Scientist: The target is the inhibitor I9 domain of the Coccidioides posadasii subtilisin-like protease CPC735_047380: SYVVVMNDGLSGLDFESHVKSMAKVQKANALKRDFDNTADGVKFKYNINGWQAYSGKFDNKTIQSILDDPRVNYIEPQRTFR

The starting binder is a nanobody: QVQLQESGGGLVQPGGSLRLSCAASGFTVGNSLMSWVRQAPGEGREWVSAITGNRGKTYYADSVKGRFTIARDNVKNTLYLLMDSLKSDDTAVYYCARVSGYTGGIWTFDIWGQGTQVTVSS

Here is the predicted structure of the unmutated complex.
Amino acid sequence: SYVVVMNDGLSGLDFESHVKSMAKVQKANALKRDFDNTADGVKFKYNINGWQAYSGKFDNKTIQSILDDPRVNYIEPQRTFR
Amino acid sequence: QVQLQESGGGLVQPGGSLRLSCAASGFTVGNSLMSWVRQAPGEGREWVSAITGNRGKTYYADSVKGRFTIARDNVKNTLYLLMDSLKSDDTAVYYCARVSGYTGGIWTFDIWGQGTQVTVSS
Repeated sequence: SYVVVMNDGLSGLDFESHVKSMAKVQKANALKRDFDNTADGVKFKYNINGWQAYSGKFDNKTIQSILDDPRVNYIEPQRTFR
Repeated sequence: QVQLQESGGGLVQPGGSLRLSCAASGFTVGNSLMSWVRQAPGEGREWVSAITGNRGKTYYADSVKGRFTIARDNVKNTLYLLMDSLKSDDTAVYYCARVSGYTGGIWTFDIWGQGTQVTVSS
């Protein structure tokens, strides 16, 4: 899983547009795999005094799409357990 | 209490150089998508350059590529525009601004500085 943090000051409309686009990308990628076939990836969205972020389960192709968007500040991966 | 304050403008000869500064208060430049925008006399505003937050990726208008460099100092919370090989067409008021959106290829901004005048004349 990953947490995607947006640039400060991003409008709510631009935030929602980005999240919708990445959910579509992840859903398309998930349908190409024998994986949990219903996942659009996004789990939680946050807006705390303008700090905007979302969490979810995203494959490497989707992560690259997220990083290509200039509105993204950074991504933090959640560590997996063995 | 969010403010942007530009400085460093002035009169310069063609081929000359200037460094513009933009001091920010009330928010962190290093977590923001920041931009320089200019406005020549009698014209609309023209996007010049942008730098992304933590990732620090830079973008430039074709008219300034290779001549201008956007930079920042996160310790001083300050954005810079290094301008080299200045031309008369670069004469404008230069503003720093925080980007609030980039939907459909259109930049939008929610915080503007007051501007600093750059005049390039022989």

Where do they meet?

Colleague: The site spans target residues Asn7 to Ser17 and Gln64 to Tyr74. The binder's CDR1 loop reaches Asn7 and Asp8, CDR2 covers Leu67 to Tyr74, and CDR3 meets Ser11, Asp14, Pro70 and Arg71. Numbering is sequential along each chain, without an antibody scheme. All structures and binding effects are computed, with no experimental test.

Scientist: Each variant builds on the best design so far, the parent. What does G101N+T103D do in CDR3?

Colleague: Predicted binding is reduced. Binder Thr103 hydrogen-bonds to target Asp14 and Arg71, while Gly101 skims Leu10 and Asp14. The variant cannot be placed reliably. An aspartate may repel Asp14, but neither change is isolated.

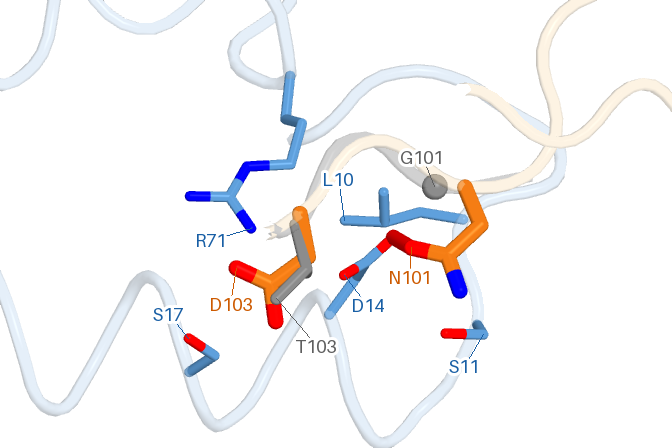
G101N+T103D near target Asp14 and Arg71, with old side chains gray, new ones orange and target residues blue. The close-ups each come from a single predicted structure, whose polar contacts are dashed; the text follows the consensus of the predictions, so the two can differ.

Scientist: And S32H, in CDR1?

Colleague: The modelled interaction gets weaker. The serine only brushes target Asn7 and Asp8, and with histidine the binding geometry is uncertain. The ring may be too bulky here.

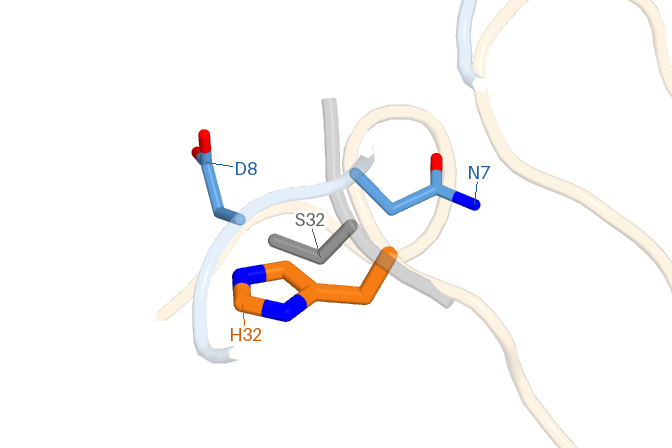
S32H beside target Asn7 and Asp8.

Scientist: What about Y59W+Y102F, in CDR2 and CDR3?

Colleague: Predicted affinity increases, making this the parent. Both new rings still rest against target Pro70. Binder Phe102 also stays against Arg71, though its backbone bond there disappears, and binder Thr52 trades packing for hydrogen bonds to Asn7 and the Pro70 and Val72 backbone. Broader or less polar rings may suit the proline, but either change could be responsible.

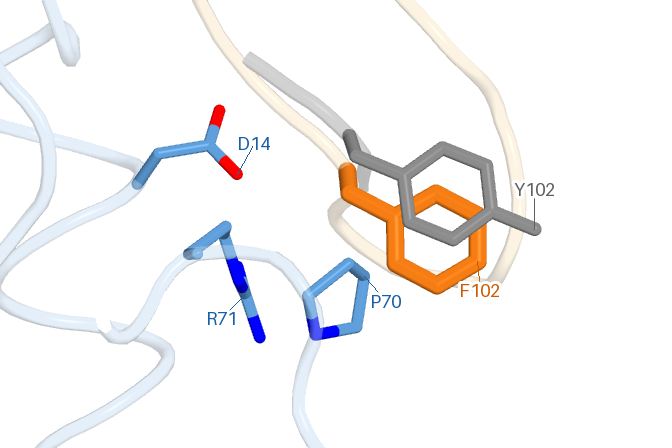
Y102F with target Asp14, Pro70 and Arg71.

Scientist: How does R98Y fare in CDR3?

Colleague: Predicted binding is greatly reduced, and no dependable pose emerges. The arginine's marginal contact with target Asp8 and Gly9 doesn't explain so large a loss; it may support the loop's shape.

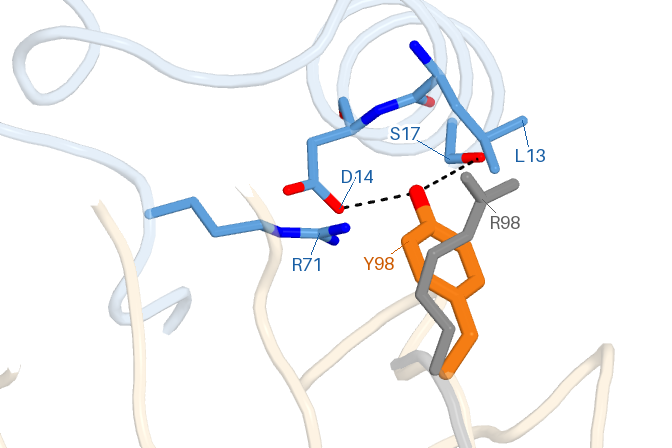
R98Y near target Leu13, Asp14 and Arg71, with the old binder laid onto the new pose.

Scientist: And N54R, in CDR2?

Colleague: The modelled interaction gets stronger, so the change is kept. Like asparagine, arginine bonds through its backbone to target Asn73 and lies against Tyr74, which binder Arg55 now contacts too. Fuller coverage of that ring may account for the gain.

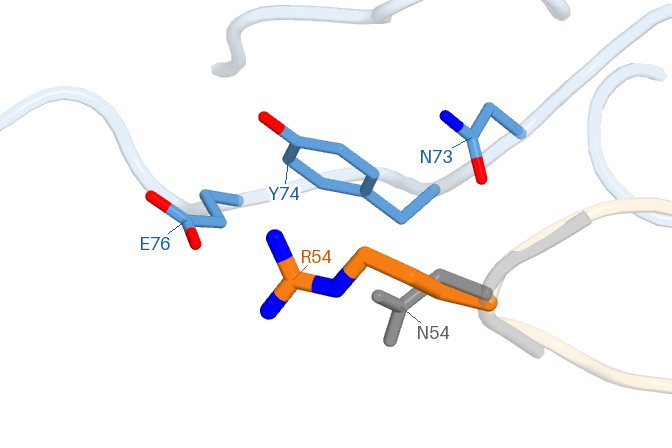
N54R with target Asn73, Tyr74 and Glu76.

Scientist: What happens with N31S+R55N, in CDR1 and CDR2?

Colleague: Predicted affinity decreases sharply. Binder position 31 swaps its side-chain bond from target Asn73 to Asp8. At 55, asparagine loses arginine's bonds to the Leu67, Asp69 and Val72 backbone, along with its packing. It is probably too short, though both changes may contribute.

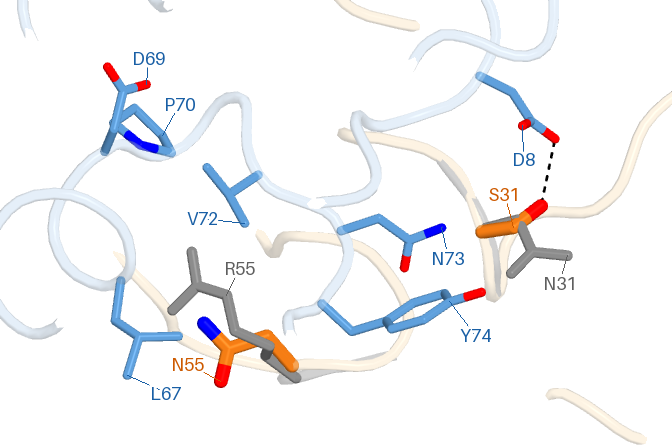
N31S+R55N with target Asp8, Leu67, Val72 and Asn73.

Scientist: What about T52N, in CDR2?

Colleague: Predicted binding is essentially unchanged, and the parent stays. Asparagine keeps the bond to target Val72's backbone but drops those to Asn7 and Pro70. New contacts, binder Arg55 with Val72 and binder Phe102 with Arg71, may compensate.

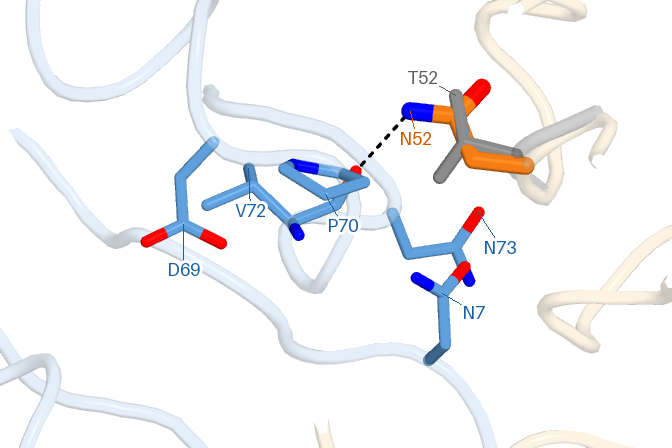
T52N with target Asn7, Pro70 and Val72.

Scientist: And G30S+T52N+R55Q+T103S, across all three loops?

Colleague: Predicted binding is improved, and all four carry forward. Binder Gln55 makes fewer contacts than arginine but still reaches the target's Leu67 and Val72 backbone. The binder's Asn52 bonds to Val72, its Ser103 keeps hydroxyl bonds to Asp14 and Arg71, and its Ser30 remains peripheral. Binder Arg54 and Lys57 gain bonds to target backbone, and Phe102 gains one to Arg71. No single change can take the credit.

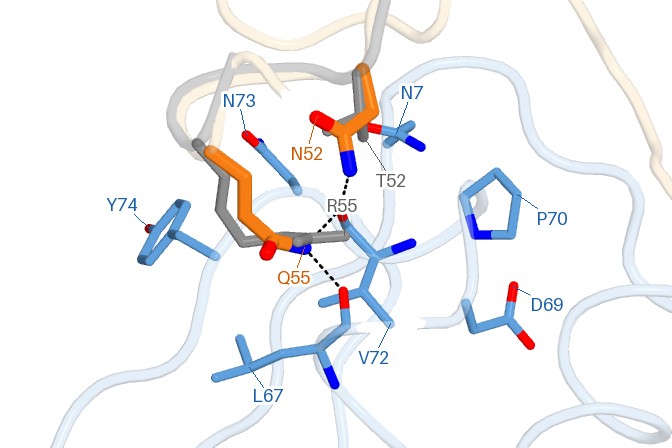
R55Q and T52N with target Leu67, Val72 and Asn73.

Scientist: What does D110N do in CDR3?

Colleague: Predicted affinity increases slightly, giving a new parent. Aspartate only grazes target Gly9, whereas asparagine hydrogen-bonds to its backbone, plausibly because the amide supplies a donor that the carboxylate lacks.

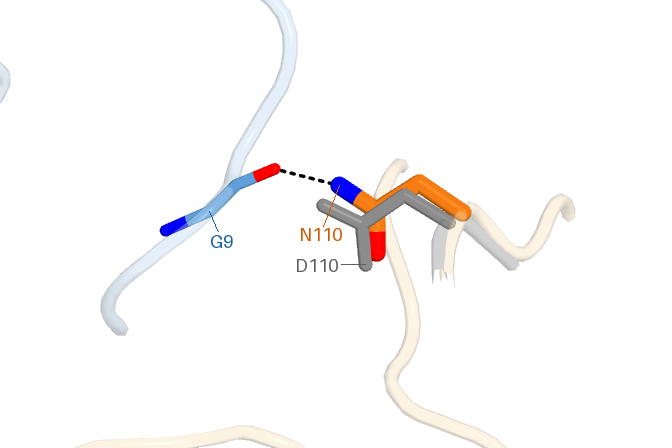
D110N beside target Gly9.

Scientist: And W59Y, in CDR2?

Colleague: The modelled interaction gets weaker. Either ring sits against target Pro70, but with tyrosine, binder Arg54 loses its backbone pairing with Asn73. The larger tryptophan may help position the loop.

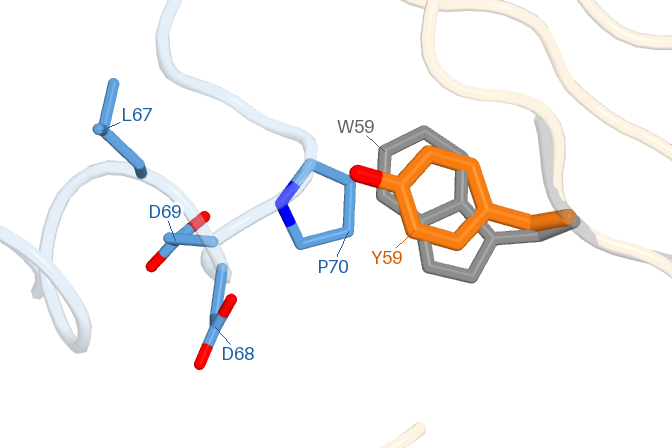
W59Y with target Leu67 through Pro70.

Scientist: How about N31H+S100T+G101R+N110S, in CDR1 and CDR3?

Colleague: Predicted binding is much reduced. Binder His31 retains asparagine's contacts, Thr100 bonds to target Gly9 as position 110 lets go, and Arg101 and Arg54 gain salt bridges to Asp14 and Glu76, respectively. However, binder Ser103 loses its bonds to Asp14 and Arg71, and Gln55 its bond to Leu67. Arg101 may displace a more useful network.

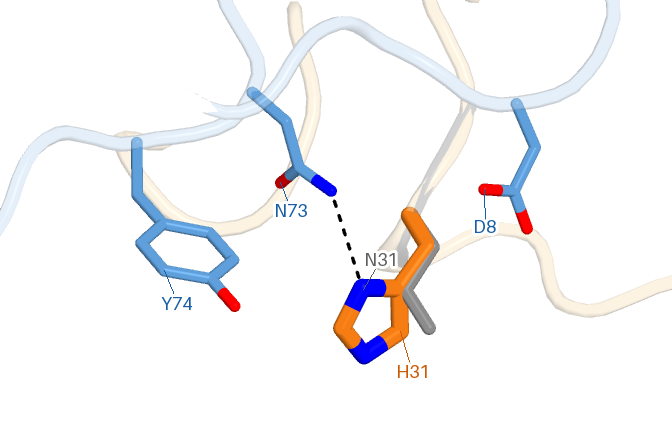
N31H with target Asp8, Asn73 and Tyr74.

Scientist: What of N31L+R54N+W59V+S100Q, across the three loops?

Colleague: Predicted affinity decreases steeply, leaving no trustworthy pose. In the parent, these positions contact target Asp8, Ser11, Pro70, Asn73 and Tyr74. Leucine's side chain cannot hydrogen-bond and valine offers less surface than tryptophan, but the causes cannot be separated.

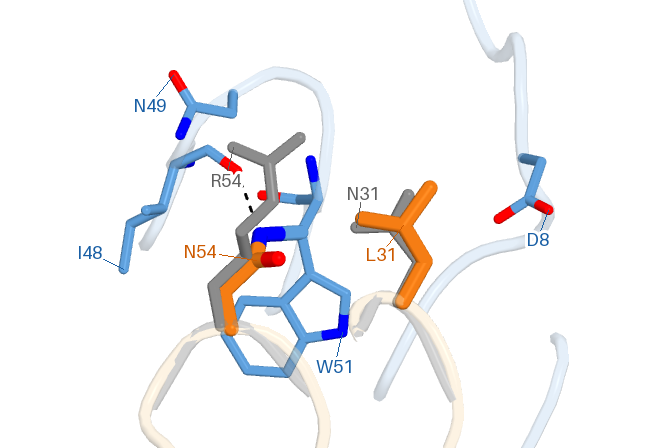
R54N and N31L near target Asp8, Ile48, Asn49 and Trp51, with the old binder laid onto the new pose.

Scientist: And N31H+G53N+Q55I+V99Y, also spanning the loops?

Colleague: The modelled interaction gets far weaker, and the placement is unreliable. Isoleucine cannot reproduce glutamine's side-chain bonds to target backbone. Crowding is also possible, since binder Gly53 bonds to Asn7 and binder Val99 lightly touches Asp8 and Gly9.

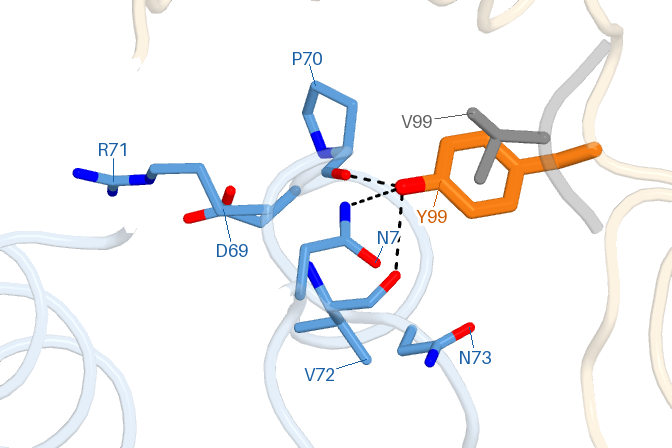
V99Y near target Asn7, Pro70 and Arg71, with the old binder laid onto the new pose.

Scientist: What does G53Q+F102H do in CDR2 and CDR3?

Colleague: It greatly reduces predicted binding. Histidine keeps phenylalanine's contacts, but binder position 53 loses its backbone bond to target Asn7, and neighbouring Arg54 loses its bonds to Asn73. Glycine may permit the required loop shape, although the more polar ring could also hurt.

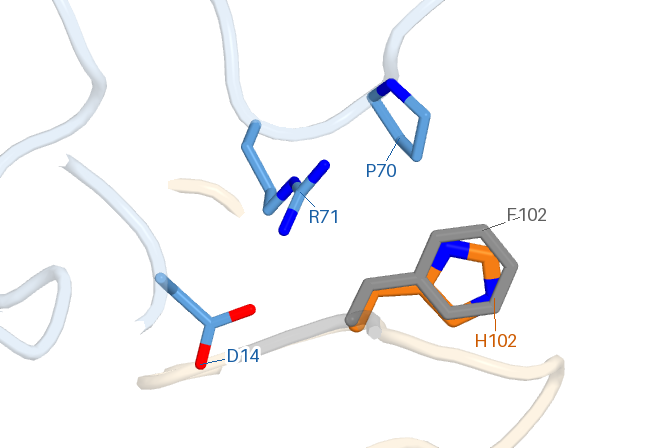
F102H with target Asp14, Pro70 and Arg71.

Scientist: And Q55R+W59Y, in CDR2?

Colleague: Predicted affinity decreases. Binder Arg55 adds bonds and packing, and Arg54 gains a salt bridge to target Glu76. Yet Arg54 loses backbone pairing with Asn73, and binder Lys57 loses its bonds to Leu67 and Asp68. W59Y alone is also unfavorable, so arginine may simply fail to rescue it.

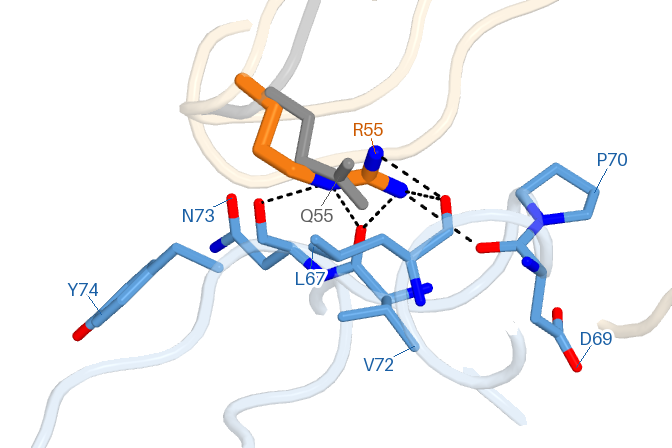
Q55R with target Leu67, Asp69, Val72, Asn73 and Tyr74.

Scientist: Which design is best overall?

Colleague: The one carrying G30S+T52N+N54R+R55Q+Y59W+Y102F+T103S+D110N. Its interface is confidently modelled, and predicted binding is greatly improved over the start: QVQLQESGGGLVQPGGSLRLSCAASGFTVSNSLMSWVRQAPGEGREWVSAINGRQGKTWYADSVKGRFTIARDNVKNTLYLLMDSLKSDDTAVYYCARVSGFSGGIWTFNIWGQGTQVTVSS

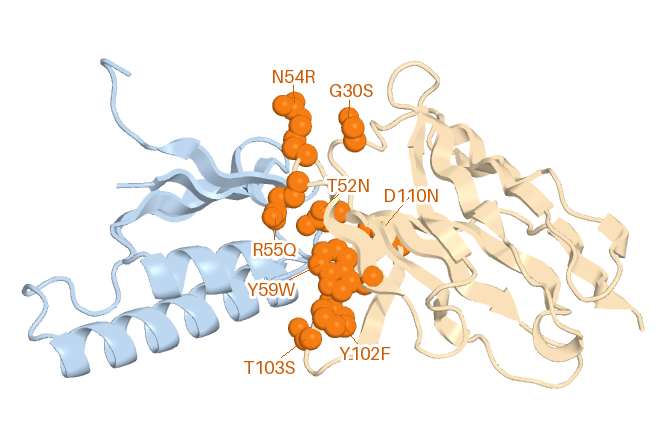
The final complex, with the target pale blue, the binder pale orange and changed side chains as orange spheres.

Scientist: What does this target want from a binder?

Colleague: The predictions favor aromatic cover over target Pro70 and Arg71, here from binder Trp59 and Phe102, surrounded by hydrogen bonds to exposed target backbone. On the binder, they favor arginine at 54 against Tyr74, a long polar side chain at 55 reaching Leu67 and Val72, a small hydroxyl at 103 for Asp14 and Arg71, and an amide at 110 for Gly9. Binder Asn31, Gly53 and Ser100 supply backbone bonds worth preserving. Single changes support the choices at 54, 59 and 110; the others rest on combinations.

They disfavor histidine at 32 and tyrosine at 98 and, less certainly, enlarging the glycines at 53 and 101 or placing an acid beside target Asp14. Added salt bridges bring no net predicted gain in the variants that also lose existing hydrogen bonds.